# A nanobody against a Halieaceae dehydrogenase

Target, a dehydrogenase from Halieaceae: MNDTQYLQYCRNLWQQFSDTLNKRCASLDDEHPLRLLATEFARLADDQEDLYRDGPDLIMRLFSHHPEFAPTLPRTLLWFLGGDCLHVLTEEEIAVFQQLDDERQAFATKGETFDYGSAAAARLPFAQVPQQKSGQNY

Starting nanobody binder, numbered sequentially along the chain: EVQLVESGGGLVQPGGSLTLSCAASGFTISIYDMAWYRQAPGKKRELVAYIFHFGLTDYMKSVKGRFTISRDNAKNSVYLQMNSLRAEDTAVYYCAAAKKRYEMDYWGQGTLVTVSS

Modelled complex:
Amino acid sequence: MNDTQYLQYCRNLWQQFSDTLNKRCASLDDEHPLRLLATEFARLADDQEDLYRDGPDLIMRLFSHHPEFAPTLPRTLLWFLGGDCLHVLTEEEIAVFQQLDDERQAFATKGETFDYGSAAAARLPFAQVPQQKSGQNY
Amino acid sequence: EVQLVESGGGLVQPGGSLTLSCAASGFTISIYDMAWYRQAPGKKRELVAYIFHFGLTDYMKSVKGRFTISRDNAKNSVYLQMNSLRAEDTAVYYCAAAKKRYEMDYWGQGTLVTVSS
Repeated sequence: MNDTQYLQYCRNLWQQFSDTLNKRCASLDDEHPLRLLATEFARLADDQEDLYRDGPDLIMRLFSHHPEFAPTLPRTLLWFLGGDCLHVLTEEEIAVFQQLDDERQAFATKGETFDYGSAAAARLPFAQVPQQKSGQNY
Repeated sequence: EVQLVESGGGLVQPGGSLTLSCAASGFTISIYDMAWYRQAPGKKRELVAYIFHFGLTDYMKSVKGRFTISRDNAKNSVYLQMNSLRAEDTAVYYCAAAKKRYEMDYWGQGTLVTVSS
């Protein structure tokens, strides 16, 4: 996977998440805050520079008001966006992404195929939603 | 204490090459975007090269194809390979680190590059 393919892979992750979020919001009123937020996710799917600049803040706004969506967000997307999104990742996850980036680049140099999605899924632990109270039943 | 220390600047002839190094201490560069800026006398500081924490690179138009930014996270260092140097490349070169994209948290003191004709 070369740099162009990596960027497109991450944009596809954003697009897929945006589509899912907008489908789940389809029954909400047009002026509902979550539906308006879902519209912003769709807008960023069309502009790479806006995604880099505004994507991290949109993610953090979503998690702050609607933490139930955190388990559905791909960890790769948090790594790609960087900034405040990196605080959601563990040190172990960060180390895995650094290894995946090294492998991605090494395979691209050799002209060899690297299935980044499968490699990430095999190595990343289950993602945790920040401040989940519903996960504490005893 | 956080430090970025540049080295490798000097006097070089037009068409020559230099390698700038930036050694970081007091923090780990692995989760930071890293950049090289330059400032010529009487001019604004300008972004020369940018490298994302995931390894992608971007360059100002006038240096693209001549300059290469790289990072070595294991050595906590960033490099700028400058080839085909021109008189207009004469400047103080600064290493910088950003946790938020394009918002530099840390700056080095700079290293002077002089391209004499």

All structures and effects on binding are computed, and none has been tested by experiment.

## CDR2 and CDR1 against the target helices

Trial 1 makes the replacements G55Y and L56I in the binder's CDR2 loop. G55 only grazes target Q105, while L56 rests against target D3 and L7. With both installed, the nanobody is predicted to bind better, and it becomes the running best.

Y55 lies against target D101, D102 and Q105 and hydrogen-bonds to D102, while I56 adds target Y6 to the leucine's contacts. Tyrosine plausibly covers helix surface that glycine leaves bare, although either replacement could supply the gain.

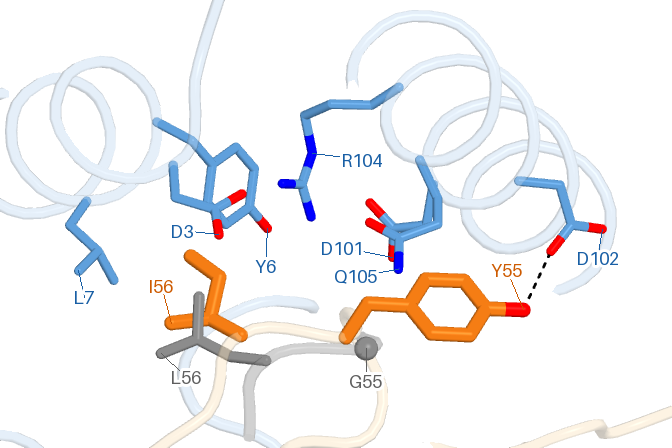
G55Y and L56I, with old side chains in gray, new ones in orange, and target residues including Y6, D101, D102 and Q105 in blue. In every panel, a dashed line is a polar contact in that particular model; the description keeps to bonds found in a majority of the models.

Trial 2 makes I31L in CDR1, where the isoleucine touches target L86. Predicted binding strength is higher than for the running best, so the replacement is carried forward. L31 keeps that contact and also reaches target W79. The two side chains are equal in size, so the benefit probably comes from shape, with leucine branching farther from the backbone.

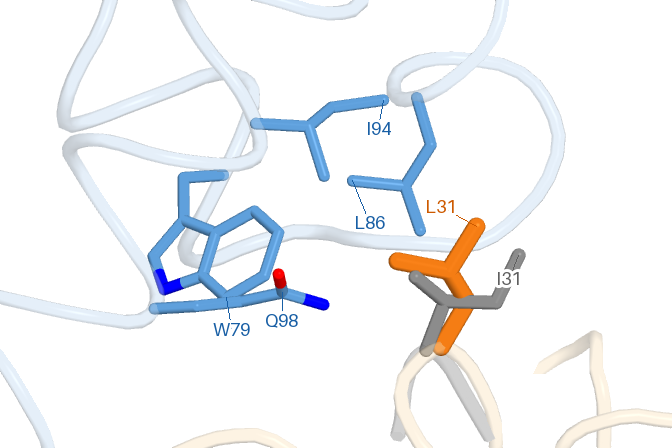
I31L beside target W79, L86, I94 and Q98.

## The aromatic residues of CDR2 and their CDR3 neighbors

Trial 3 makes F54K. Binder F54 nestles against target Y6 and F80, and its backbone hydrogen-bonds to target R104. The prediction flags a large loss of affinity. The variant cannot be placed reliably on the target, so its contacts are unknown. A likely cause is the cost of burying a charge among aromatic rings, close to a positive arginine.

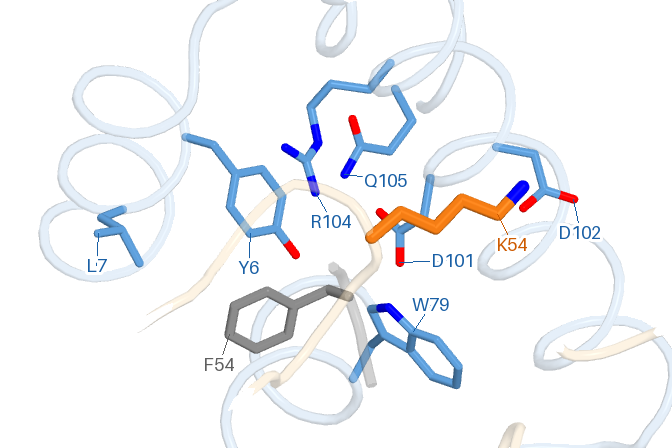
F54K laid onto the earlier design's pose, near target Y6, L7, W79 and R104.

Trial 4 pairs F52V in CDR2 with K99L in CDR3. Binder F52 leans on target Y52, and K99 hydrogen-bonds to target H87. Modeled binding suffers greatly.

V52 has no stable target contact, and L99 instead makes a backbone hydrogen bond with target G83. Binder S30 also loses its hydrogen bond to target Q98, and Y55 its packing against target D102. Valine seems too short to replace the ring, and leucine's side chain cannot donate a hydrogen bond, so both may contribute.

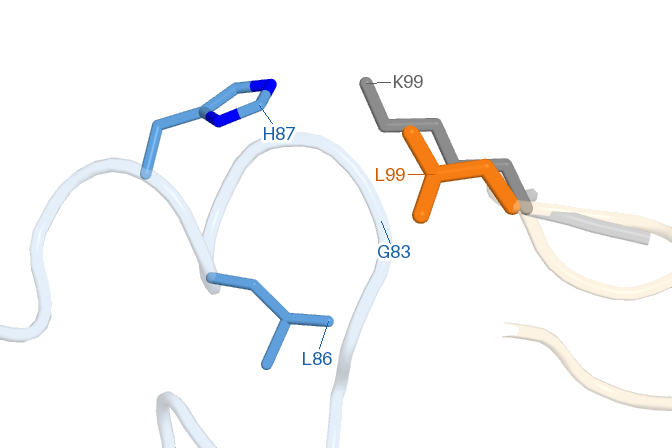
K99L near target G83, L86 and H87.

Trial 5 combines F52L and Y55T, replacing the binder rings that meet target Y52 and target D101, D102 and Q105, respectively. Predicted affinity is compromised. L52 makes no lasting contact, and T55 offers only a hydrogen bond to target Q105. Binder F54 gains packing on target L7 and W79, but hydrogen bonds to target L81, Q98 and R104 disappear. The smaller side chains probably cover these surfaces less well.

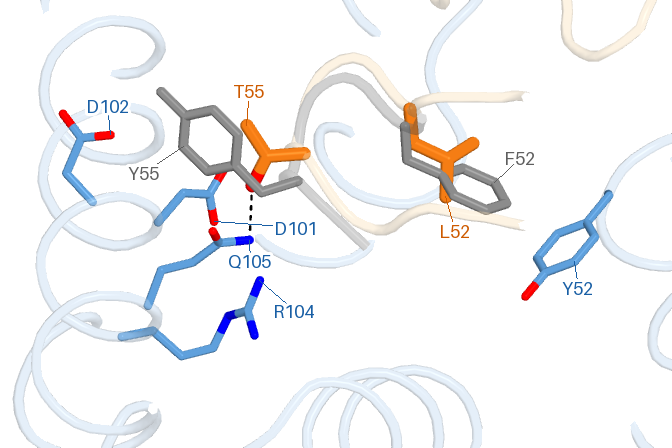
F52L and Y55T with target Y52, D101, D102 and Q105.

Trial 6 makes F54M and I56F. Binder F54 contacts target Y6 and F80, and I56 contacts target D3, Y6 and L7. With this pair installed, the nanobody is expected to be a far inferior binder.

M54 preserves the old contacts and adds target W79. F56 keeps target D3 but trades Y6 and L7 for Y52, and binder Y55 stops packing against target D102. A flexible chain at 54 or added bulk at 56 could each disturb the loop's fit.

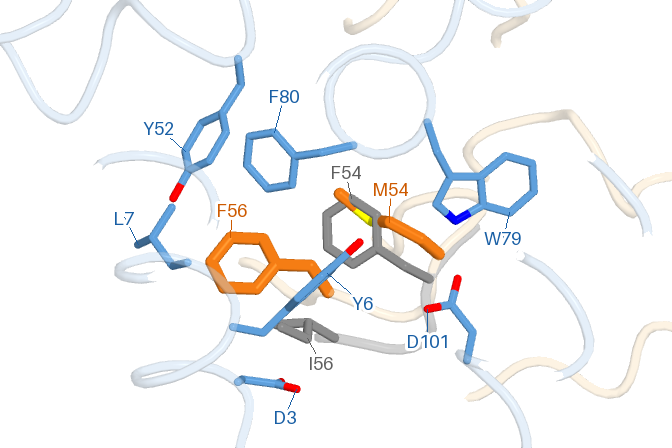
F54M and I56F among target D3, Y6, Y52, W79 and F80.

Trial 7 joins Y55I to R101S. Binder Y55 lies along target D101, D102 and Q105. In CDR3, R101 rests on target Y52 and hydrogen-bonds to the backbone of target F80 and L81. Computed binding strength falls far below that of the running best. No dependable placement emerges, perhaps because both loops lose a large, hydrogen-bonding side chain at once.

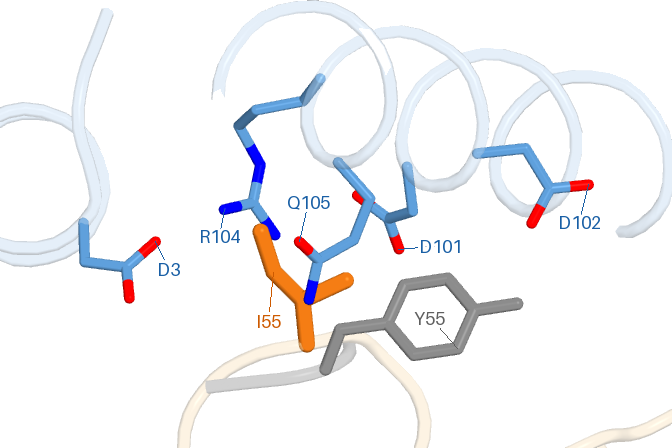
Y55I laid onto the earlier design's pose, beside target D101, D102, R104 and Q105.

Trial 8 makes F52G and F54V, replacing the binder phenylalanines that meet target Y52 and target Y6 and F80, respectively. The prediction signals a loss of affinity.

G52 hardly reaches target Y52, yet V54 touches target Y6, Y52, W79, F80 and D101. Binder R101 gains a hydrogen bond to target Y52, and binder Y102 meets target R53. These added contacts do not explain the loss, though small residues may fill the space less snugly than rings.

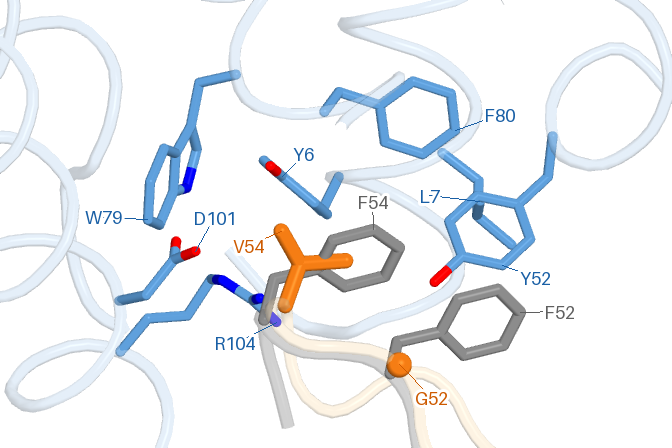
F52G and F54V with target Y6, Y52, W79, F80 and D101.

## The target's acidic residues

Trial 9 makes K100R in CDR3, where the lysine forms a salt bridge with target D57. Predicted binding is essentially unaffected, and the running best keeps its lysine. R100 pairs with target D84 instead, apparently an even exchange of acidic partners.

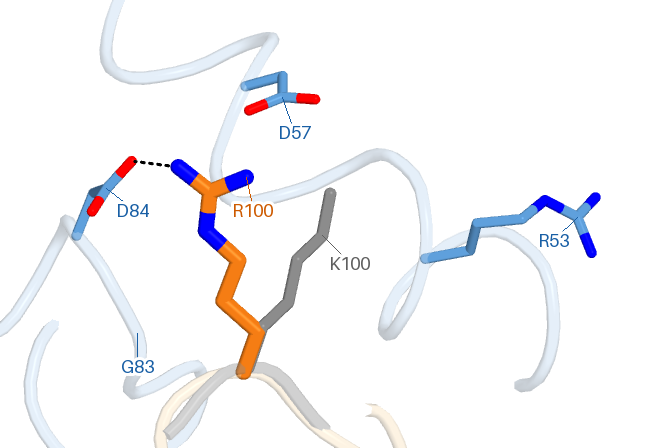
K100R with target R53, D57, G83 and D84.

Trial 10 combines Y55E and I56F. Binder Y55 packs along target D101, D102 and Q105 and hydrogen-bonds to D102, while I56 touches target D3, Y6 and L7. Affinity is predicted to be severely compromised.

E55 makes a backbone hydrogen bond to target Q105 but brings its negative charge close to D102. F56 lacks the contact with target Y6, and CDR1 loses contacts with target W79 and Q98. Charge repulsion is a plausible cause, although I56F also accompanies the large loss in trial 6.

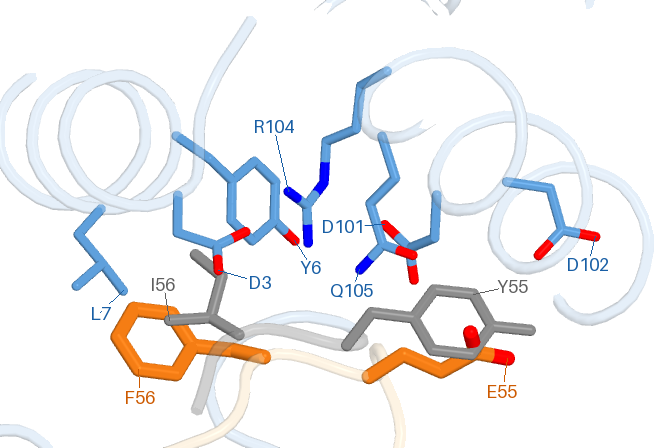
Y55E and I56F facing target D3, L7, D102 and Q105.

## Around target W79 and F80

Trial 11 makes F54I and K100Q. Binder F54 sits against target Y6 and F80, and K100 pairs with target D57. With both installed, the nanobody is predicted to bind less well.

I54 retains the old contacts and adds target W79 and D101. Q100 lies against target D84 and hydrogen-bonds to its backbone, while binder Y102 reaches target R53. Giving up the aromatic ring, the salt bridge or both seems to outweigh these additions.

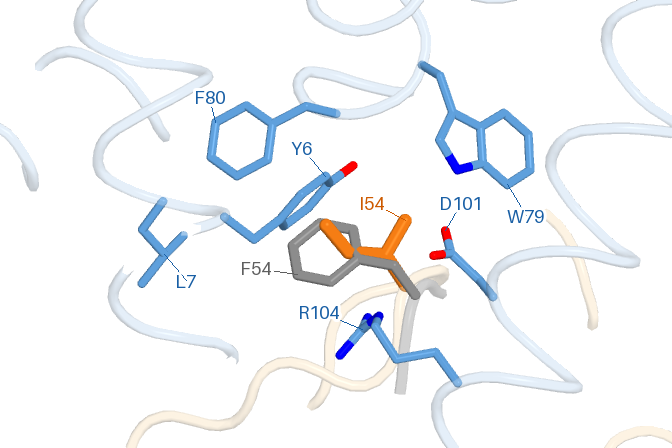
F54I among target Y6, W79, F80, D101 and R104.

Trial 12 pairs F54L with R101G. Binder F54 engages target Y6, F80 and R104, and R101 engages target Y52, F80 and L81. Modeled binding strength is much lower than for the running best.

L54 touches target Y6, W79 and F80 but loses the backbone bond to R104, and G101 merely brushes target Y52. Binder D33 now bonds to that tyrosine, but other contacts in CDR1 and CDR2 lapse. Glycine cannot reproduce arginine's reach, which probably matters, though the replacements are not tested apart.

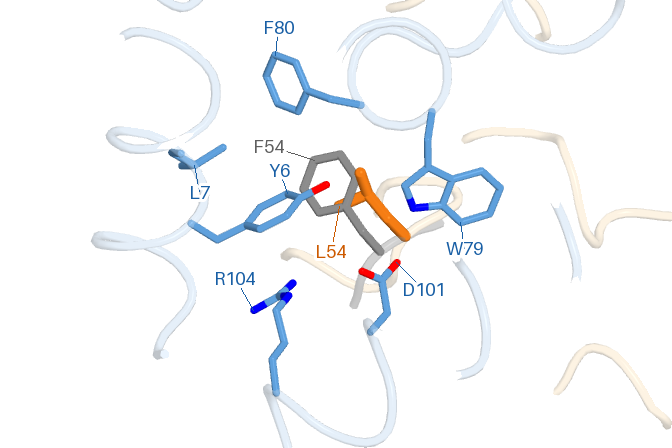
F54L beside target Y6, W79, F80 and R104.

Trial 13 makes H53F in CDR2. The histidine lies against target W79 and hydrogen-bonds to its backbone. The prediction indicates little change in affinity, and H53 stays. F53 contacts target W79, G82 and L86 without that bond, and binder S30 loses its bond to target Q98. Broader nonpolar packing may offset the polar losses.

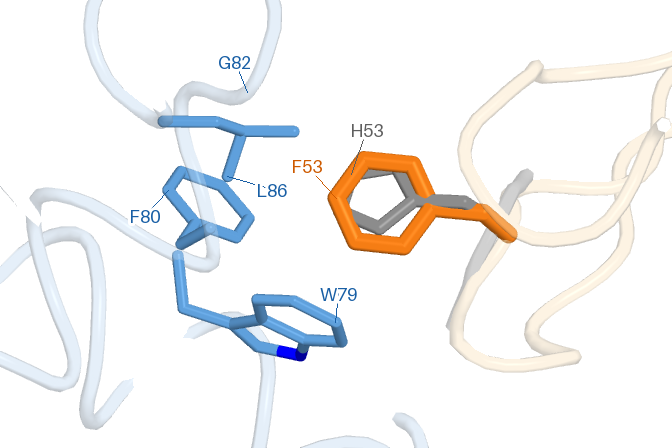
H53F with target W79, F80, G82 and L86.

## CDR3 beside target Y52 and L81

Trial 14 makes I56R and R101Y. Binder I56 touches target D3, Y6 and L7, while R101 meets target Y52 and bonds to the backbone of F80 and L81. Predicted binding suffers.

R56 contacts only target L7. Y101 lies against target E49, Y52 and R53 without the backbone bonds, and binder K100 switches from target D57 to D84. The missing bonds, or a charge beside a nonpolar leucine, could account for the decline.

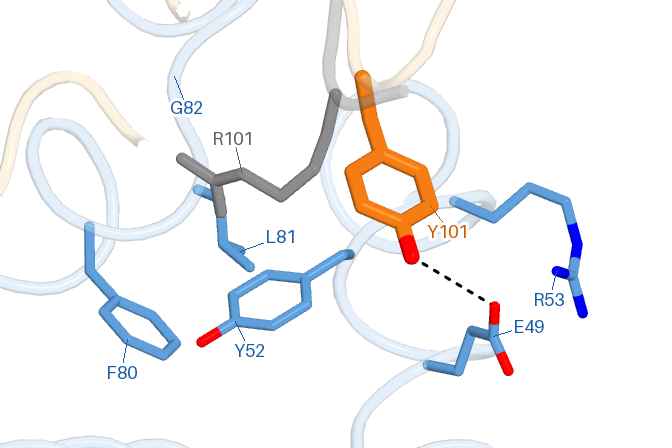
R101Y near target E49, Y52, R53, F80 and L81.

Trial 15 makes I56M and R101H, again replacing the isoleucine at target D3, Y6 and L7 and the arginine at target Y52, F80 and L81. Predicted affinity improves, and this variant becomes the running best.

H101 keeps the backbone hydrogen bonds and the contact with target Y52, and also packs against L81. M56 touches only target D3. Binder K100 now rests on target R53 and bonds to its backbone, while S30 loses target Q98 and Y55 loses target D102. A compact ring that preserves the hydrogen bonds may suit this site, but its effect cannot be separated from that of methionine.

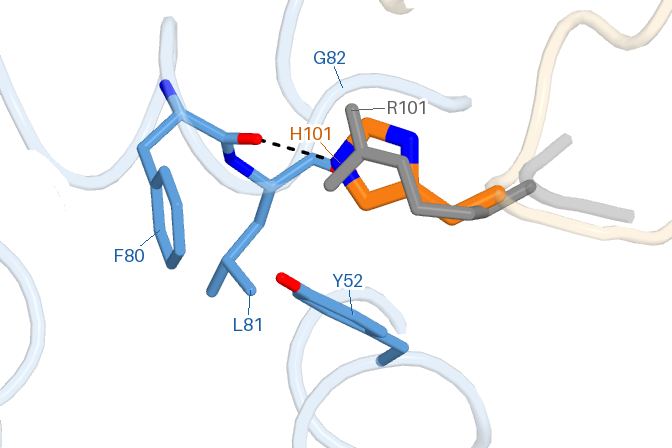
R101H with target Y52, F80, L81 and G82.

Trial 16 makes K99R. In the running best, K99 lies against target G83, and their backbones share a hydrogen bond. With arginine installed, the nanobody is expected to be a roughly equivalent binder, so K99 stays. R99 keeps the backbone bond and exchanges the packing for a hydrogen bond to target H87, seemingly of similar worth.

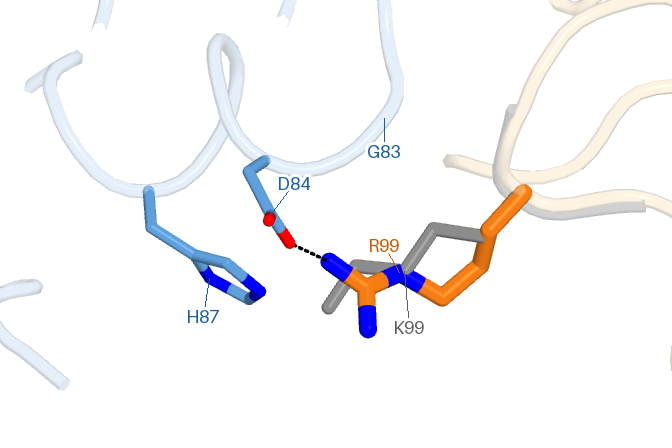
K99R beside target G83, D84 and H87.

Trial 17 combines Y55F and H101Q. Binder Y55 contacts target D101 and Q105, with a backbone bond to Q105. H101 meets target Y52 and L81 and bonds to the backbone of F80 and L81. Computed binding suffers heavily.

F55 retains only packing on target Q105, and Q101 only packing on target Y52. Glutamine can donate hydrogen bonds yet makes none to the target here, suggesting that geometry matters as much as polarity. Removing the tyrosine hydroxyl may also contribute.

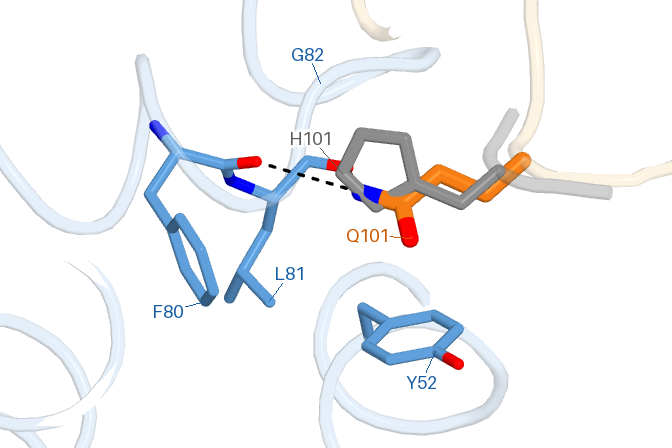
H101Q near target Y52, F80, L81 and G82.

## The whole interface

The overall best is the design from trial 15. It differs from the start by I31L, G55Y, L56M and R101H and is predicted to bind far better, with a confidently modeled interface.

Its sequence: EVQLVESGGGLVQPGGSLTLSCAASGFTISLYDMAWYRQAPGKKRELVAYIFHFYMTDYMKSVKGRFTISRDNAKNSVYLQMNSLRAEDTAVYYCAAAKKHYEMDYWGQGTLVTVSS

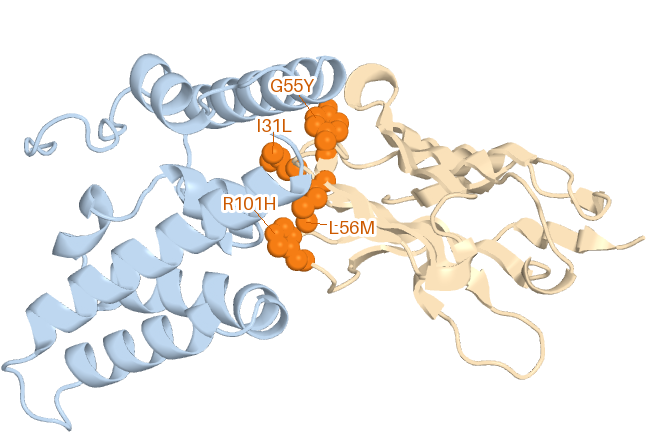
The whole final complex, with the target in pale blue, the binder in pale orange and side chains that differ from the start as orange spheres.

The predictions favor an aromatic CDR2, with F52 against target Y52, F54 among target Y6, W79 and F80, and Y55 along target D101 and Q105. Binder position 53 accepts histidine or phenylalanine, and the leading designs carry isoleucine or methionine at 56. In CDR1, leucine at 31 is favored for reaching target W79.

In CDR3, they favor a residue at 101 that both lies against target Y52 and hydrogen-bonds to the backbone of F80 and L81, as histidine and arginine do. Lysine and arginine serve about equally at binder positions 99 and 100.

The clearest thing to avoid is lysine at binder position 54. Evidence from paired replacements also weighs against removing the rings at 52, 54 or 55, placing an acid near target D102, putting phenylalanine at 56, and giving up the hydrogen bonds from binder position 101 to the target backbone.